# An antibody Fv against a Chloroflexota PCRF domain-containing protein

The starting design was an antibody Fv set against the strands and loops of a PCRF domain-containing protein from a Chloroflexota bacterium. All structures and binding outcomes here came from computational prediction, and none was measured.

Target sequence: MGEQFLDSYEEVLMHGNHVLGGLGGKRHEFPWLIYAFRPSSQFDSIRHSFDEQNRLWDELQGFEDQLDEDPDLVELEDIIDSLESELDTIEQQIEALELYIRSERTGHITPIEQIHIRDGAAEILPKLV

Starting design: VH: EVQLEESGPELVKPGASVKISCKASGYTLTDYAMNWLRQKPGQGLEWIGWVDTDSTNYNEKFKDKATLTADTSSSIVYMHLSSLTSDDNAVYFCTREDGGIAFAYWGEGTLLTVSS VL: DILMTQTPLSLPVSLGDQASISCRSSQSLVNRFGLTFLEWYLQKPGQSPTLLIYKVSDRASGVPDRFSGSGSGTDFTLKISRVEAEDLGVYYCFQAHRGSMTFGAGTKLEVK

Predicted complex (target, then binder):
Amino acid sequence: MGEQFLDSYEEVLMHGNHVLGGLGGKRHEFPWLIYAFRPSSQFDSIRHSFDEQNRLWDELQGFEDQLDEDPDLVELEDIIDSLESELDTIEQQIEALELYIRSERTGHITPIEQIHIRDGAAEILPKLV
Amino acid sequence: EVQLEESGPELVKPGASVKISCKASGYTLTDYAMNWLRQKPGQGLEWIGWVDTDSTNYNEKFKDKATLTADTSSSIVYMHLSSLTSDDNAVYFCTREDGGIAFAYWGEGTLLTVSS
Amino acid sequence: DILMTQTPLSLPVSLGDQASISCRSSQSLVNRFGLTFLEWYLQKPGQSPTLLIYKVSDRASGVPDRFSGSGSGTDFTLKISRVEAEDLGVYYCFQAHRGSMTFGAGTKLEVK
């Protein structure tokens, strides 16, 4: 019952020596690598960082939509600036995890610069090699 | 060291087809997409498309002109150009992406001359 | 497709001058995560292009700090603080946004 499903994945998301989940259905949409993501139990230790990132993006989009509807709501600009600062902080925290993709077929390592995980998908910006 | 070695110059007649190659070394071909670009004499750069082992994506302008394939066993990417006219006279570059950089490594270019 | 308008098309300079090249997009290049993938390339005569700047303002490895990129949204600028002979050639901006991948027409930097 453990995580035998990982045996079927050609690529996995990694944190240190821990397999966070399987990456499948790979698409290129330069510069993004886009995958279906199936988390393992190891992902639970960092899930909150992605939940917070997603919450901040949802809030930011909501205030930007309000400002688009009524540009005279200039007080929203300070709120948007604060949310962008919080997003920068959480994105730096995720980057500090040094997540990477490992090919199970070749052993190739792809370091990650940015990653967004939502709704069973991962969108990954690889680091420069 | 990443290197992209393109095939040599091509001189062909109108109506013919040509297959230009790009041999990749210093990395595993399946790990990165390969792009092709066109530069007509004295003109700017145009993106033709990219290929990896699993898929291709084409600029709509070139979808009826170019076909991109990859041979992972030889580490060679090919571009097939069909129904050639003088409008296809150009230098063709292969390039490889790197992270957030679209065209990090470049071949030397392949000169194609379509002459009647 | 996203149109990239580069100005000027020809930029004559004296060596040691500052040079400034503009690139304007037909729509915002800010993606859904607040990133912009805007690049600058230099093509010297008879050579393949080489990368100078990526992600608007990041210098590629080995590029001198006299090159700087800036801008946001639809307006982008490449500056060269003191033009040297090795900087002469054609400069291209390039964008990738929502599957569109397009170049500007180029700016020829040449000696007066």

Binder residues carry H: for the heavy chain or L: for the light chain, and are numbered sequentially along each, without an antibody numbering scheme. Unprefixed residues belong to the target.

The heavy chain met His28, His108 and the terminal Leu128 and Val129. Both CDR3 loops gathered around Phe30, while CDR-L1 covered Pro31, Trp32, Trp57, His116, Glu123 and Leu125. Nearby, L:Lys55 paired with Glu113. Each mutant was built on the working design, the best so far, and compared with it.

## Around His28, Phe30 and Trp32

The first mutant combined H:E97L and L:F37Y. H:Glu97 had hydrogen-bonded to His28 and rested against Phe30, while L:Phe37 lay against Pro31, Trp32 and Leu125. Predicted affinity fell sharply, and the model found no reliable placement for the Fv. Leucine cannot make the side-chain hydrogen bond, and tyrosine may have pushed a hydroxyl into a nonpolar patch, but the two effects could not be separated.

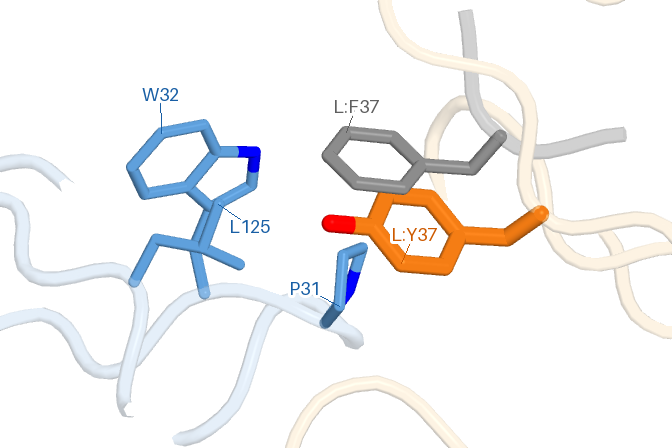
L:F37Y beside Pro31, Trp32 and Leu125, with the old side chain gray, the new one orange and target residues blue. Only one of the repeated predictions is pictured each time, with dashes for its possible hydrogen bonds; the discussion ignores those that don't recur across predictions.

Next, H:D52G removed an aspartate hydrogen-bonded to His28, and L:L35F enlarged a leucine touching Trp32. This was expected to be a much weaker binder. With the pose again uncertain, a lost polar anchor and crowding near Trp32 were both possible causes.

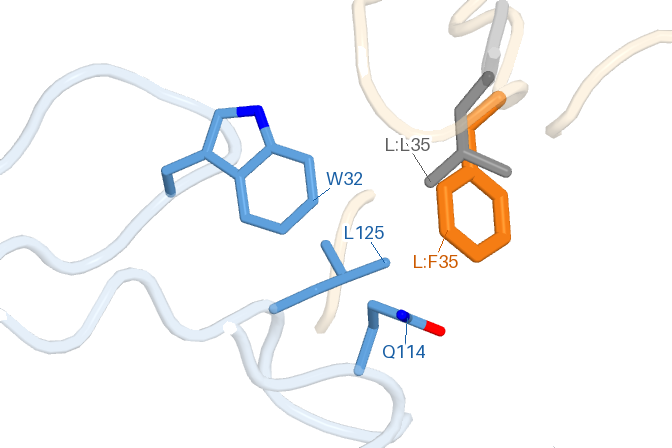
L:L35F with Trp32, Gln114 and Leu125.

H:G100E and H:A102G both altered CDR-H3. The glycine had only grazed Phe30, Pro31, Leu125, Pro126 and Leu128, and the alanine sat against Phe30. The modelled interface deteriorated badly, leaving no trustworthy pose. A glutamate probably fits poorly in such close, nonpolar surroundings, and losing the alanine methyl may have added to the cost.

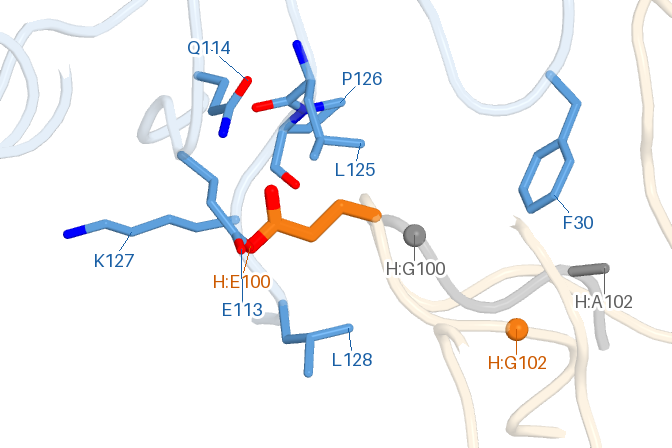
H:G100E and H:A102G laid onto the earlier design's pose, with Phe30, Glu113, Gln114 and Leu125 through Leu128.

## CDR-L1 and the surface near Glu123

H:I101V trimmed a side chain touching Leu128, and L:F33Y added a hydroxyl to the ring lying against Trp32, Trp57, His116 and Glu123. The modelled interface improved, and this became the working design. Valine still reached Leu128, while tyrosine kept the three aromatic neighbours and hydrogen-bonded to Glu123. Elsewhere, H:Tyr32 gained contact with His108, but the hydrogen bonds from H:Glu97 to His28 and from H:Asp98 to the Val129 backbone disappeared. Adding a polar partner while keeping the ring plausibly helped, although valine may have contributed too.

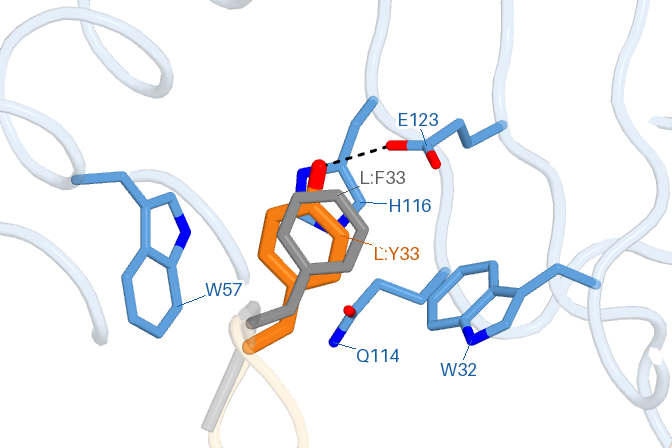
L:F33Y among Trp32, Trp57, Gln114, His116 and Glu123.

L:R32K and L:L35N followed. L:Arg32, originally paired with Glu123, now sat near the like-charged Arg118, and L:Leu35 still touched Trp32. Predicted affinity rose, and both mutations were carried forward. Lysine formed a salt bridge with Glu123, and asparagine traded the Trp32 contact for a hydrogen bond to Gln114. Either could explain the gain. Taken with the earlier phenylalanine, the result suggested that L:35 suits a small polar group better than extra bulk.

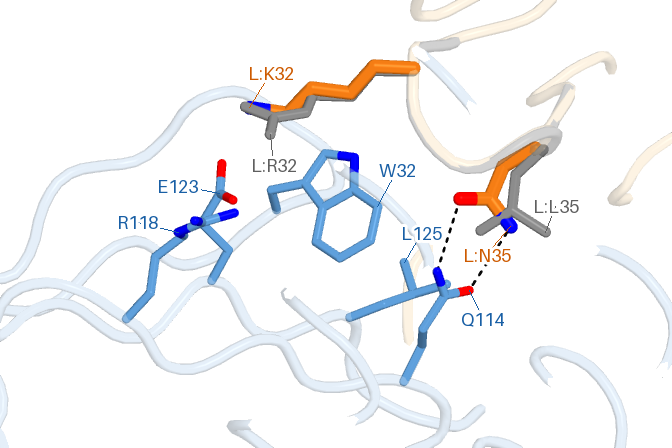
L:L35N and L:R32K with Trp32, Gln114, Arg118, Glu123 and Leu125.

The pair L:K32Y and L:Y33T replaced that salt-bridging lysine and the tyrosine spanning Trp32, Trp57, His116 and Glu123. It was predicted to weaken binding severely, and no dependable pose emerged. Glu123 probably lost both partners at once, and a ring one position earlier apparently could not stand in for L:Tyr33.

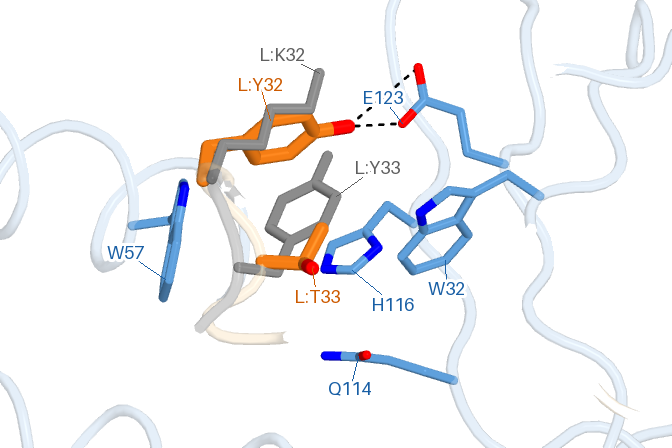
L:Y33T and L:K32Y with Trp32, Trp57, Gln114, His116 and Glu123.

## Phe30, Leu128 and the aromatic patch

H:E97N and L:F37N put asparagine in place of the glutamate against Phe30 and the phenylalanine against Pro31, Trp32 and Leu125. The mutant was expected to be a weaker binder. H:Asn97 still met Phe30, but L:Asn37 reached only Pro31. H:Asp98 regained its bond to the Val129 backbone, while H:Tyr32 lost one it had acquired with His108. Reduced cover over Trp32 and Leu125 seemed the likeliest cost.

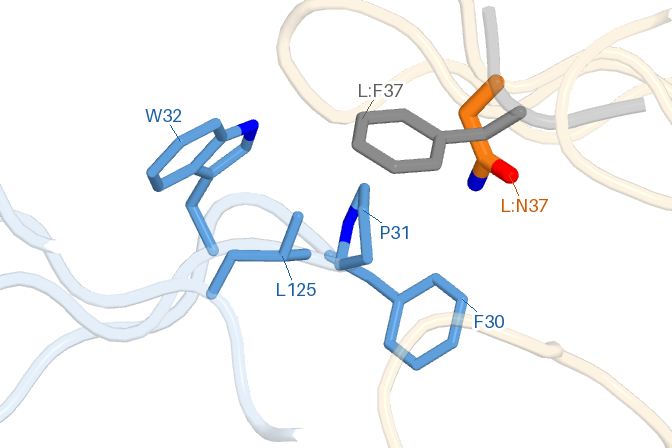
L:F37N with Phe30, Pro31, Trp32 and Leu125.

H:D98G removed a side chain resting on Leu128, and L:Y33L replaced the tyrosine that contacted Trp32, Trp57, His116 and Glu123. Predicted affinity dropped steeply. Leucine touched Trp57, Gln114 and His116 but missed Trp32 and Glu123. H:Gly98 and H:Arg96 hydrogen-bonded to the Val129 backbone, and H:Asp31 replaced H:Tyr32 in bonding to His108. These new bonds apparently did not make up for the lost side-chain contacts.

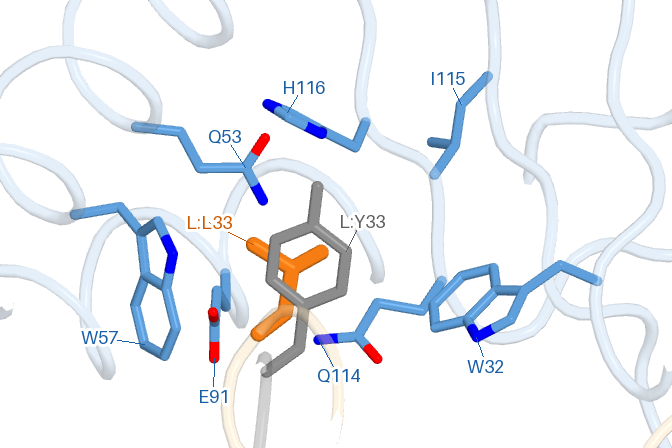
L:Y33L with Trp32, Gln53, Trp57, Glu91, Gln114, Ile115 and His116.

H:Y32T shortened the tyrosine that leaned on and hydrogen-bonded to His108, while H:A102F enlarged the alanine beside Phe30. The modelled interface deteriorated greatly. Threonine made no lasting contact, and the new phenylalanine simply met Phe30, as alanine had. H:Asp31 also left His108 and made a backbone hydrogen bond to Lys26. The larger ring may have displaced the heavy chain, though losing the tyrosine could also account for the result.

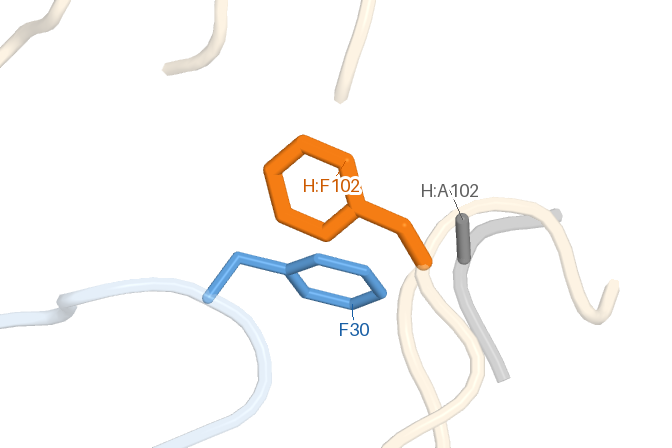
H:A102F beside Phe30.

Then came H:D98V, at the aspartate touching Leu128, with L:F37P, at the ring over Pro31, Trp32 and Leu125. A far weaker binder was predicted. Valine preserved the Leu128 contact, but proline had no steady partner, and H:Tyr32 no longer lay against His108. As with asparagine at L:37, the uncovered hydrophobic patch was the natural suspect, and proline may also have strained the backbone.

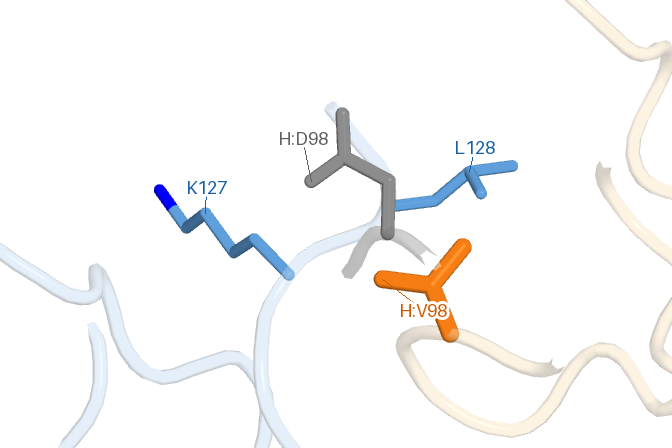
H:D98V with Lys127 and Leu128.

## The His108 edge and His28

H:D31Y and H:A33I changed CDR-H1. The aspartate had hydrogen-bonded to Thr106 and touched His108, whereas the alanine had no consistent contact. The pair was predicted to strengthen binding and entered the working design. Tyrosine hydrogen-bonded to Ser103 and Thr106 while lying against Ser103 and His108, and isoleucine reached His28. H:Tyr32 gave up its His108 contacts. Both larger side chains probably filled unused space, though their separate shares were unknown.

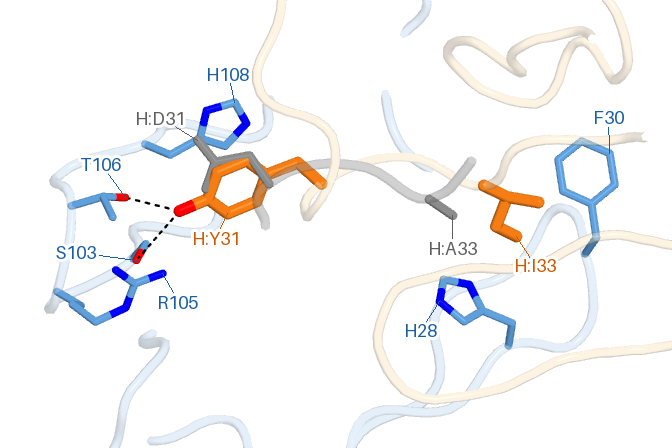
H:D31Y and H:A33I with His28, Phe30, Ser103, Arg105, Thr106 and His108.

In CDR-H2, H:D52N neutralized the aspartate bonded to His28, and H:D54E lengthened one with no regular target partner. Predicted affinity was essentially unchanged, so the working design stayed as it was. Asparagine kept the His28 bond, and glutamate remained unengaged. Alongside the earlier glycine, this suggested that hydrogen bonding matters more than charge at H:52.

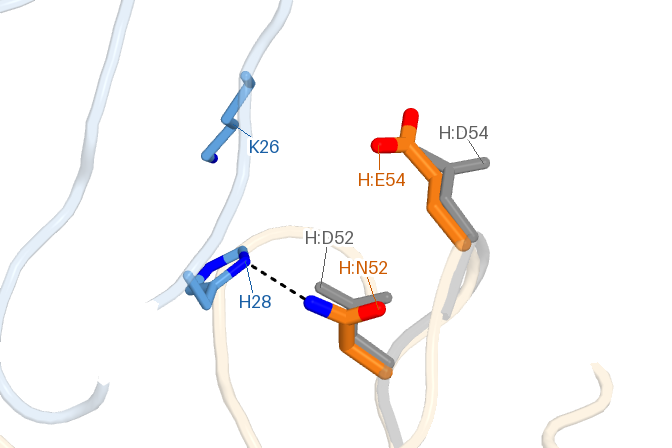
H:D52N and H:D54E with Lys26 and His28.

## His28 and the Trp32–Glu123 surface

H:W50Y replaced the tryptophan against His28, while L:Y33L again replaced the tyrosine contacting Trp32, Trp57, His116 and Glu123. The modelled interface was much poorer. H:Tyr50 touched both His28 and Phe30. Leucine kept Trp32 and His116 and made a backbone hydrogen bond to Gln114, but lost Glu123 and left Trp57 to L:Lys32. Two large predicted losses now shared this leucine, which implicated it without clearing either partner mutation.

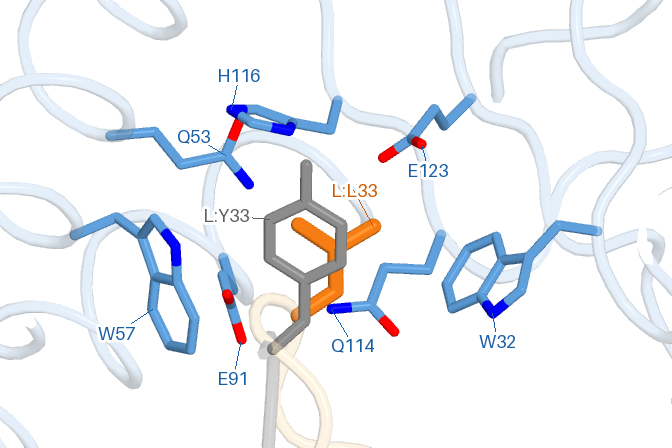
L:Y33L with Trp32, Gln53, Trp57, Glu91, Gln114, His116 and Glu123.

H:I33P altered the isoleucine touching His28, and L:Y33R put a positive charge in place of the same light-chain tyrosine. Predicted affinity fell a long way. Proline still met His28, whose hydrogen bond passed from H:Asp52 to H:Glu97. Arginine touched His116 and formed a salt bridge with Glu123, but it lost both tryptophans and approached Arg118. The salt bridge seemed a poor exchange for the ring, although proline may also have disturbed CDR-H1.

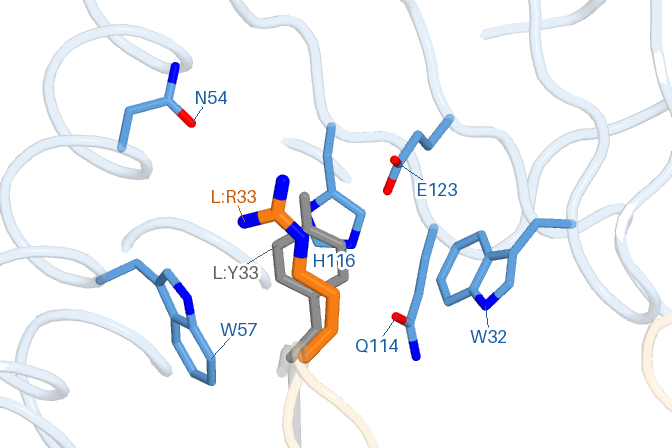
L:Y33R with Trp32, Asn54, Trp57, Gln114, His116 and Glu123.

## The complete interface

The best design overall carried H:D31Y, H:A33I, H:I101V, L:R32K, L:F33Y and L:L35N. It was expected to be a much stronger binder than the start, and its interface was modelled with confidence.

Final design: VH: EVQLEESGPELVKPGASVKISCKASGYTLTYYIMNWLRQKPGQGLEWIGWVDTDSTNYNEKFKDKATLTADTSSSIVYMHLSSLTSDDNAVYFCTREDGGVAFAYWGEGTLLTVSS VL: DILMTQTPLSLPVSLGDQASISCRSSQSLVNKYGNTFLEWYLQKPGQSPTLLIYKVSDRASGVPDRFSGSGSGTDFTLKISRVEAEDLGVYYCFQAHRGSMTFGAGTKLEVK

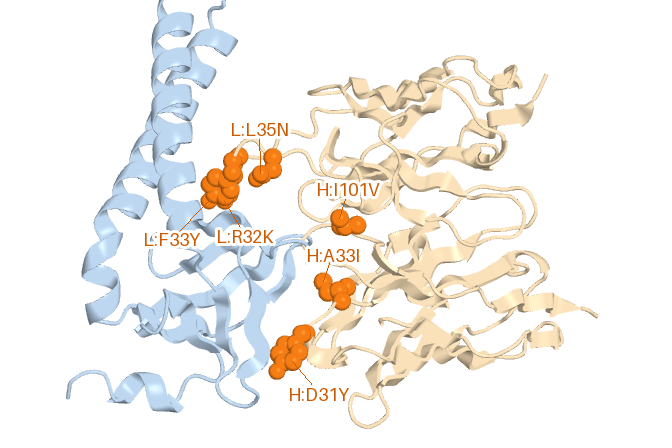
The whole final complex, with the target pale blue, the binder pale orange and side chains that differ from the start as orange spheres.

Because mutations always came in pairs, the preferences of single positions remain inferences. In the light chain, the predictions favor tyrosine at L:33, covering Trp32, Trp57 and His116 while hydrogen-bonding to Glu123, and phenylalanine at L:37 over Pro31, Trp32 and Leu125. Around those rings they favor lysine at L:32 for Glu123 and asparagine at L:35 for Gln114.

In the heavy chain, they favor tyrosine at H:31 for Ser103, Thr106 and His108. His28 is best served by isoleucine at H:33, tryptophan at H:50 and aspartate or asparagine at H:52. Phe30 and Leu128 appear to suit a compact CDR-H3 with H:Gly100, H:Val101 and H:Ala102, supported by H:Glu97 and H:Asp98.

The predictions argue against losing the ring at L:33, replacing L:Phe37, adding bulk at L:35, H:100 or H:102, and placing a positive charge close to Arg118. Extra backbone hydrogen bonds to Val129 did not offset lost aromatic contacts in these models.